Scientist: The target is a type II toxin-antitoxin system PemK/MazF family toxin from Lactobacillus acetotolerans: MVKPNDIIIATIGFIDIDMSKQRPVLILQIIGKYYYVFPITSKYKNKSQFIKKHRYCKIKDWEEIGLVKPSWIDIGHLVKINKDKALNENINPIATLSTDDITRLADFILDNNPKIKIQEQFPYKNK

The starting minibinder is: SEAAEERFQKFMKIILKQIAREFIDDVGKNFKDMDDDDLDEFVDMFKDLYDIIKDAEKIKKKK

Co-folded model of the target and the binder:
């Protein structure tokens, strides 16, 4: 059973190709049949300095909570995931954010005041 | 701490407003084509969203 602030593995599709990839995601809320999540990435260095500063919130306690790599929360995308179409059959959280990282995330969002848009789990459309 | 909890609730309010906006927009675009199963899903989502927002507002007013 998952709850807000848990980290799970979810399959997220790419917007521009008909492909998908499993990645860690942070659960922010569970409403109806949907999880609302922020994606988590370890590929922070591949981003521009502006993107790094305004969209990627570091999980400082990543090692303590059991993640294997330094990880960042992407607050630019809030992804809507349908529970019935989710994931593998055994949805168990791999970690839960520490209290300090929850506070850091809240501060990061309040300080940056991002324009958060909700994205489909599989956003690719045949063209 | 109480200050951390207050900032977390402000953050959650921002997130919940965006979710509610998207939900209302989606319903407005699809309402006339909804079957009974779609309507049941709408009611469930609306109830959950409403309860979460109400609980957040009670916490804010309790101080």
């Amino acid at each position: 059973m998952v709850k807000p602030n848990d980290i799970i593995i979810a399959t997220i599709g790419f917007i521009d190709i008909d492909m998908s990839k499993q990645r860690p995601v942070l659960i922010l809320q569970i409403i109806g049949k949907y999880y609302y999540v922020f994606p988590i990435t370890s590929k922070y260095k591949n981003k521009s300095q502006f993107i790094k500063k305004h969209r990627y919130c570091k999980i400082k306690d990543w090692e303590e909570i059991g993640l294997v790599k330094p990880s960042w929360i992407d607050i630019g995308h809030l992804v809507k995931i349908n529970k019935d179409k989710a994931l593998n059959e055994n949805i168990n959280p791999i970690a839960t954010l520490s209290t300090d990282d929850i506070t850091r995330l809240a501060d990061f969002i309040l300080d940056n005041n991002p324009k958060i848009k909700i994205q489909e789990q599989f956003p690719y459309k045949n063209k | 701490s109480e200050a951390a909890e207050e900032r977390f609730q402000k953050f959650m309010k921002i997130i919940l407003k965006q979710i509610a906006r998207e939900f209302i927009d989606d319903v407005g675009k699809n309402f006339k084509d909804m079957d009974d199963d779609d309507l049941d899903e709408f009611v469930d989502m609306f109830k959950d969203l409403y309860d979460i927002i109400k609980d957040a507002e009670k916490i804010k007013k309790k101080k």

Colleague: All structures and binding effects here are computed predictions, not measurements.

Scientist: How would binding shift if the binder took on Phe8→Tyr + Glu41→Gln?

Colleague: It would probably strengthen, making this candidate the template. The starting binder has no reliable placement. Now Tyr8, in helix 1, rests against target Ile102, and Gln41, in helix 2, hydrogen-bonds to target Lys33. Both replacements add hydrogen-bond donors, and either could be responsible.

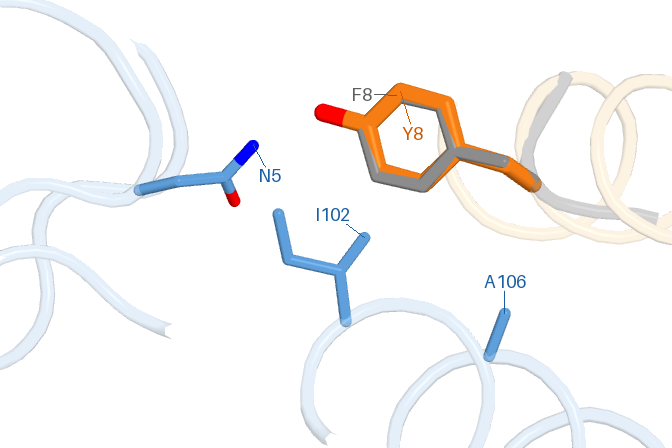
Phe8→Tyr near target Asn5, Ile102 and Ala106, with the old side chain gray, the new orange and target residues blue. Each close-up shows one of several predicted models, with close polar atoms joined by dashes; the text counts only contacts that most of the models share.

Scientist: Is Tyr8→Met + Ile19→Met + Met45→Pro expected to enhance or reduce affinity?

Colleague: It is expected to reduce it. In the template, Tyr8 meets target Ile102, while Ile19 and Met45 share target Ile31. This candidate cannot be placed reliably, perhaps partly because proline disrupts helix 2.

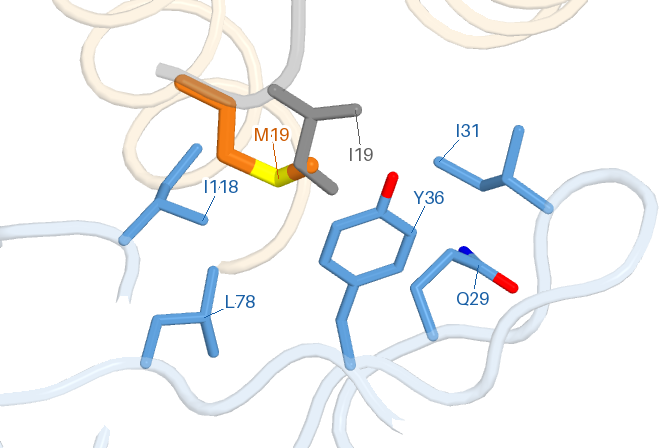
Ile19→Met near target Ile31, Tyr36 and Ile118.

Scientist: Tyr8→Phe + Ile19→Leu: good or bad idea for binding?

Colleague: Bad idea; predicted binding drops, and the placement becomes uncertain. Position 8 loses its hydroxyl beside target Ile102, and position 19 changes its branching against target Ile31, Tyr36 and Ile118. Hydrophobicity alone apparently isn't enough.

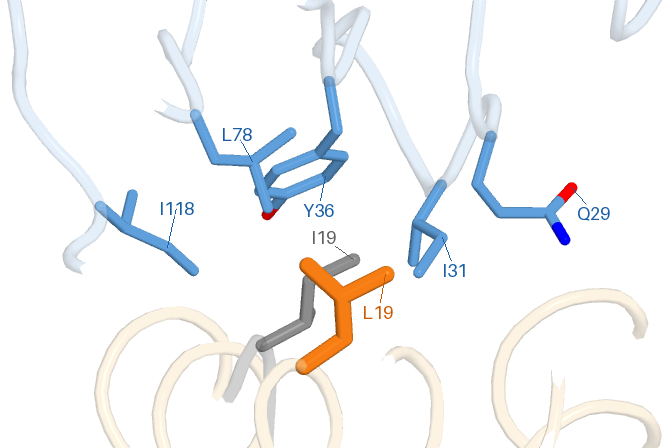
Ile19→Leu near target Ile31, Tyr36 and Ile118.

Scientist: How would binding respond to Met12→Glu + Leu16→Asp?

Colleague: It would likely weaken. The template's Met12 lies against target Gln29, and its Leu16 grazes target Gln29 and Ile31. No dependable complex emerges, plausibly because partly burying two carboxylates is costly.

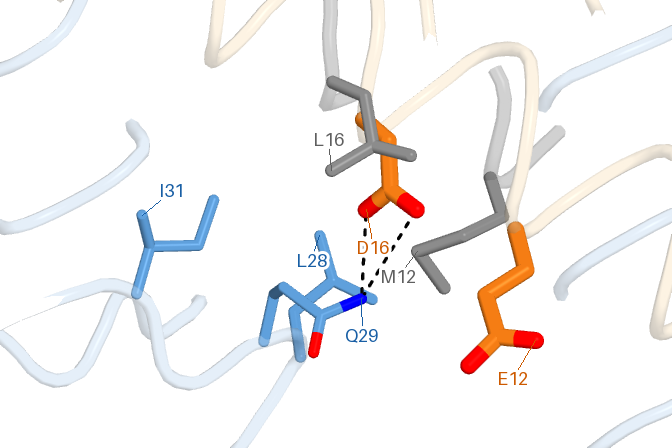
Met12→Glu + Leu16→Asp near target Leu28, Gln29 and Ile31.

Scientist: Should Ile15→Val + Gln18→Met + Ile19→His raise or lower affinity?

Colleague: It is expected to lower it. The original helix 1 residues touch a hydrophobic stretch including target Leu28, Ile116 and Ile118. Histidine may be too polar there, but the candidate's placement is too uncertain to assign blame.

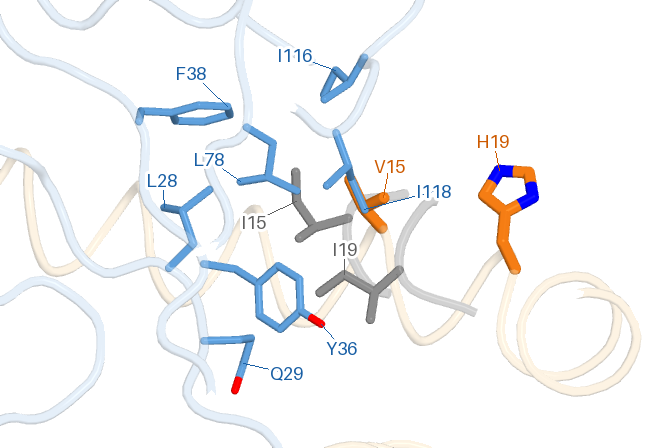
Ile15→Val + Ile19→His, laid onto the template's pose, near target Leu28, Tyr36 and Ile118.

Scientist: Is Phe11→Leu + Gln41→Leu + Ile52→Tyr a good or bad idea?

Colleague: Bad; modelled binding drops, with no clear binding mode. Leucine cannot reproduce Gln41's side-chain hydrogen bond to target Lys33. The other replacements reshape residues facing target Leu28 and Ile109 from position 11, and target Gln29 and Ile31 from position 52.

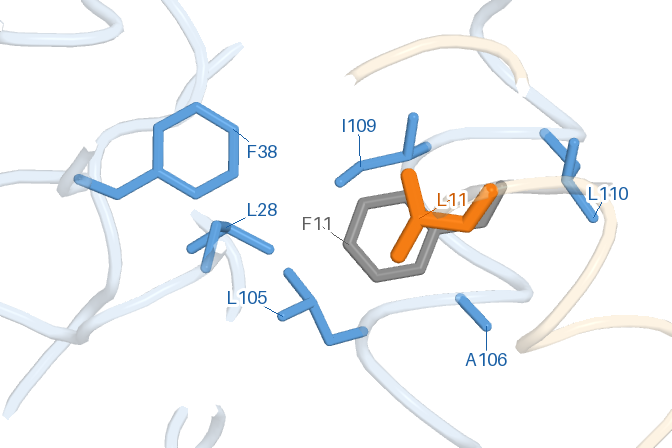
Phe11→Leu near target Leu28, Leu105, Ala106 and Ile109.

Scientist: What would Phe11→Ala + Ile14→Phe + Leu39→Tyr do to binding?

Colleague: It would probably strengthen, so this becomes the template. Ala11 gives up target Leu28 and Leu105 but fits against Ala106, Ile109 and Leu110. Where Ile14 made only glancing contact, Phe14 covers target Ile109, Asn113 and Pro114. Tyr39 has no steady partner. Moving bulk along helix 1 may seat it better, since binder Met12 now reaches target Leu28 and binder Ile19 reaches target Leu78.

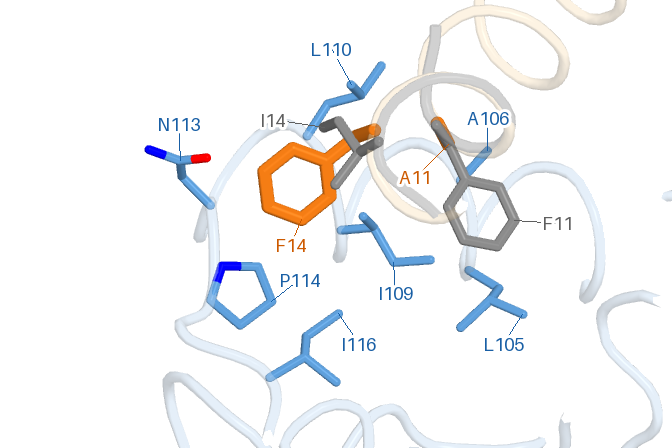
Phe11→Ala + Ile14→Phe near target Ala106, Ile109, Asn113 and Pro114.

Scientist: Is Phe14→Val + Glu22→Phe affinity-enhancing or affinity-reducing?

Colleague: It is expected to be neither, so the template stays. Val14 keeps only target Ile109, and Phe22 forfeits a salt bridge to target Lys80. Extra packing by binder Ile15 and a hydrogen bond from Gln18 to target Pro114's backbone may compensate.

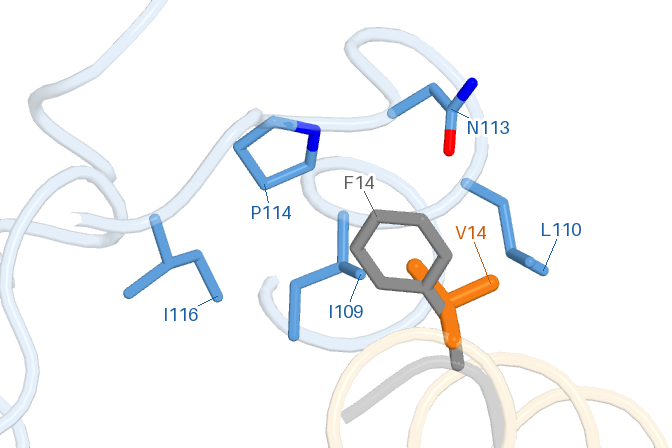
Phe14→Val near target Ile109, Asn113 and Pro114.

Scientist: Lys10→Phe + Ala11→Phe + Gln18→Val + Glu22→Gln: good or bad idea?

Colleague: Bad; predicted binding falls sharply, and the placement is unreliable. The template's Lys10 and Ala11 both touch target Leu110. Restoring Phe11 with Phe14 present may overcrowd that patch, and neutral Gln22 cannot form the salt bridge to target Lys80.

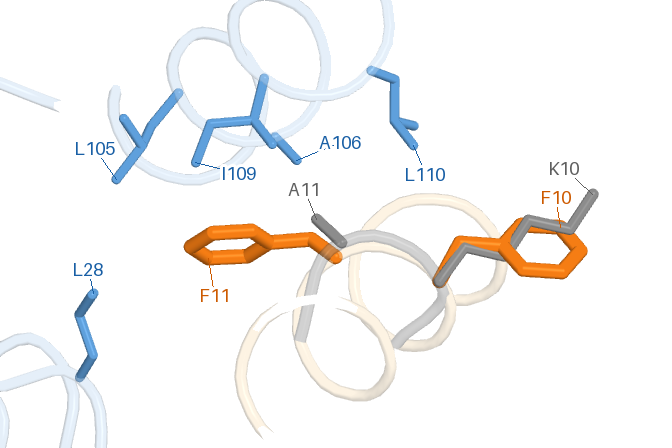
Lys10→Phe + Ala11→Phe near target Ala106, Ile109 and Leu110.

Scientist: How would binding shift with Glu22→Lys + Asp44→Ala + Asp48→Ser?

Colleague: It would probably strengthen, and all three carry forward. Lys22 keeps target Ile118 but loses the salt bridge. Ala44 gains target Ile31, while Ser48 drops a hydrogen bond to target Gly32. Binder Met12 gains a backbone hydrogen bond to target Gln29. Removing charges beside the target's hydrophobic Ile31 may outweigh the losses.

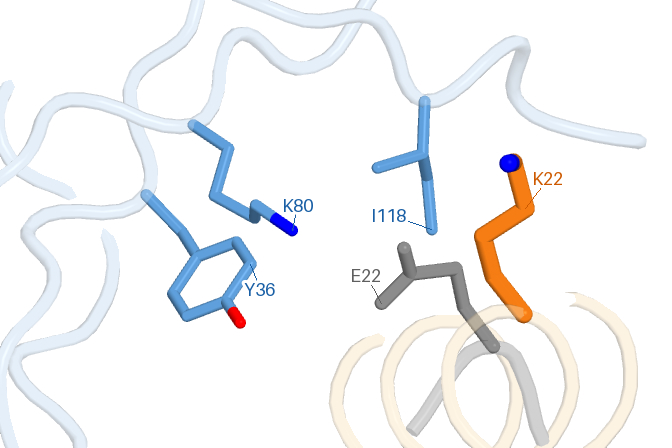
Glu22→Lys near target Tyr36, Lys80 and Ile118.

Scientist: Would Ala11→Gly + Phe14→Leu + Ala44→Gln enhance or reduce affinity?

Colleague: A reduction is expected. Gly11 only skims target Ile109 and Leu110, and Leu14 retains just target Asn113. Gln44 adds target Gly32, which apparently cannot offset the thinner packing. Glycine also tends to destabilize helices.

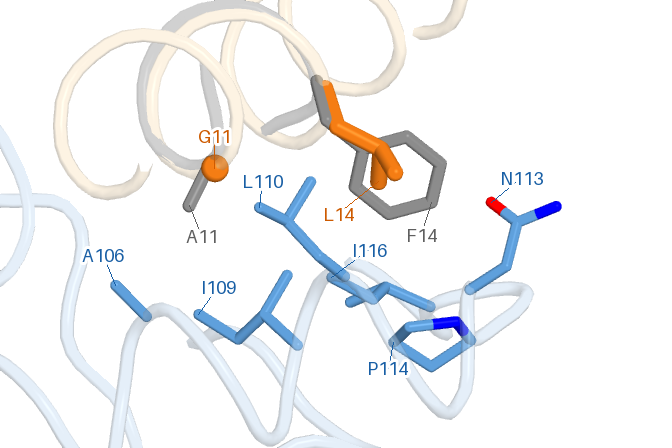
Ala11→Gly + Phe14→Leu near target Ile109, Leu110 and Asn113.

Scientist: Good or bad for binding: Arg7→Lys + Ile19→Val?

Colleague: Bad; computed binding drops. Lys7 keeps the salt bridge to target Asp107 but loses target Asp111 and Leu110. The shorter Val19 no longer reaches target Ile31 or Leu78. Either loss could matter.

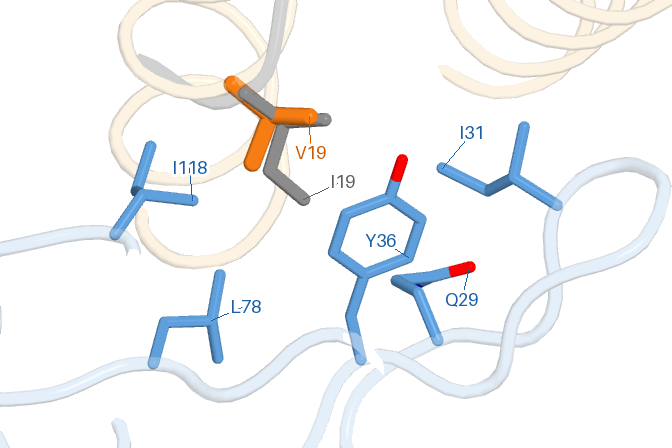
Ile19→Val near target Ile31, Tyr36, Leu78 and Ile118.

Scientist: How would binding change with Lys22→Val + Gln41→Trp + Met45→Tyr?

Colleague: It would likely weaken greatly. Val22 and Tyr45 keep their predecessors' partners. Trp41 hydrogen-bonds to target Tyr36 but loses glutamine's bonds to the target backbone at Ile31 and Lys33. Binder Met12 and Gln18 also lose hydrogen bonds, suggesting that the bulky rings displace the binder.

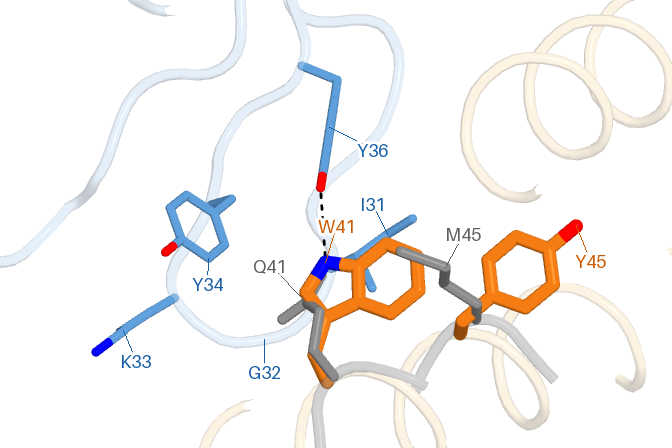
Gln41→Trp + Met45→Tyr near target Ile31, Lys33, Tyr34 and Tyr36.

Scientist: Is Met12→Glu + Phe14→Tyr + Ala44→Val likely to enhance or reduce affinity?

Colleague: It is expected to reduce it substantially. Glu12 hydrogen-bonds to target Gln29 but abandons Leu28, and Val44 only brushes target Ile31. Tyr14 keeps the ring's contacts and adds a bond to target Pro114's backbone. Both candidates containing Glu12 fare worse, making that charge a suspect.

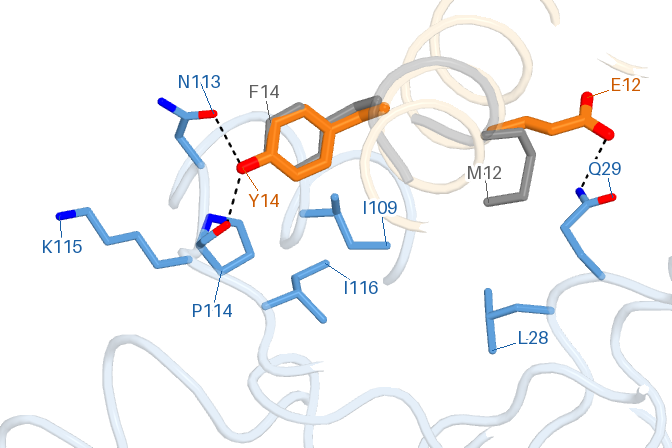
Met12→Glu + Phe14→Tyr near target Leu28, Gln29 and Pro114.

Scientist: Arg7→Lys + Ile15→Val + Phe23→Ala + Met45→Ile: good or bad idea?

Colleague: Good; predicted affinity rises, giving a new template. Val15 adds target Ile109 and Ile116 to Leu28, perhaps fitting more snugly. Lys7 again keeps only target Asp107, Ile45 makes light contact, and Ala23 has no steady partner. Lysine's apparent tolerance here points to Val19 in the earlier setback.

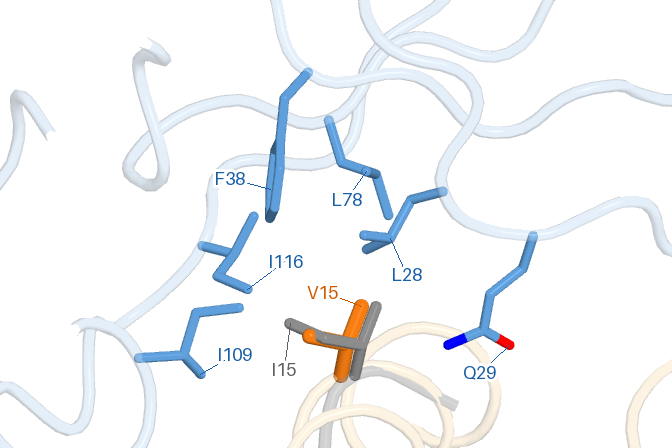
Ile15→Val near target Leu28, Ile109 and Ile116.

Scientist: How would binding shift with Glu2→Leu + Met12→Leu + Ala56→Leu?

Colleague: It would probably strengthen, and these join the template. Leu12 keeps target Leu28 and Gln29, without the backbone hydrogen bond, while positions 2 and 56 make no lasting target contact. The contacts don't explain the gain.

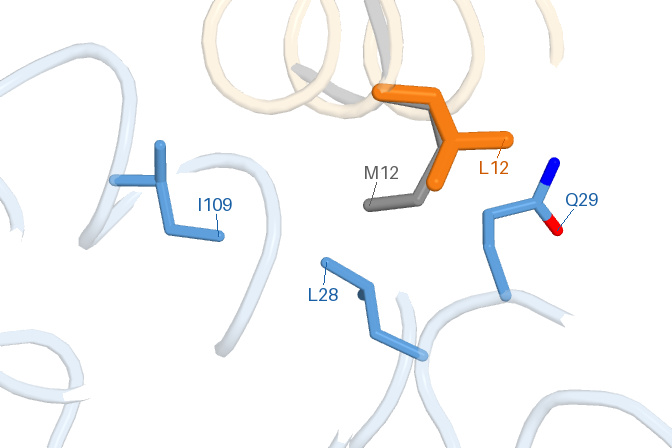
Met12→Leu near target Leu28, Gln29 and Ile109.

Scientist: Should Ala3→Glu + Lys32→Arg + Lys63→Gln enhance or reduce affinity?

Colleague: Neither is expected, so the template stands. These binder positions, two in helix 1 and one at the chain's end, do not steadily engage the target before or after.

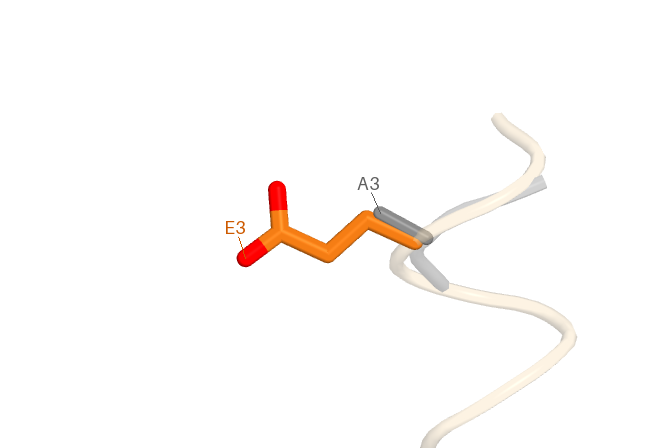
Ala3→Glu, with no target residue close enough to draw.

Scientist: Which design is best overall?

Colleague: The current template, with a confidently modelled interface and far better predicted binding than the start: SLAAEEKYQKALKFVLKQIARKAIDDVGKNFKDMDDDDYDQFVAIFKSLYDIIKDLEKIKKKK

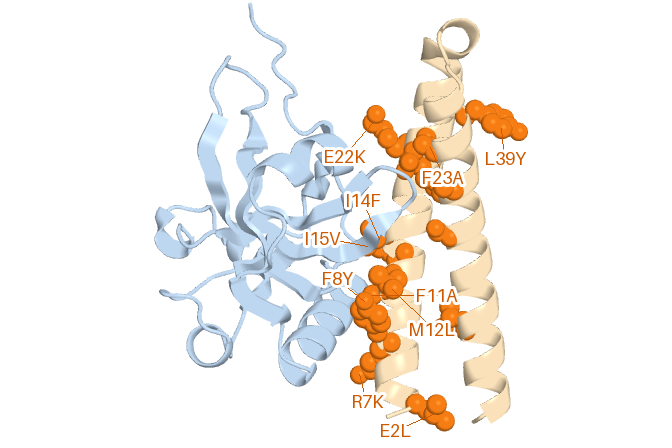
The final complex, target pale blue and binder pale orange, with side chains that differ from the start as orange spheres.

Scientist: What does this target want from a binder?

Colleague: The predictions favor a carefully sized hydrophobic face on helix 1. Small Ala11 and aromatic Phe14 flank target Ile109, Leu12 and Val15 cover target Leu28, and Ile19 meets target Tyr36, Leu78 and Ile118.

They also favor polar anchors around that face. Lys7 pairs with target Asp107, Tyr8 hydrogen-bonds to target Asn5, and the amides of Gln18 and Gln41 bond to the target's backbone. Small, uncharged residues at binder positions 44 and 48 appear to suit the surface around target Ile31.

The predictions disfavor acid at binder position 12, glycine at 11, rings at both 11 and 14, and the replacements tried for Ile19 and Gln41. Because the replacements come in groups, each of these preferences remains an inference.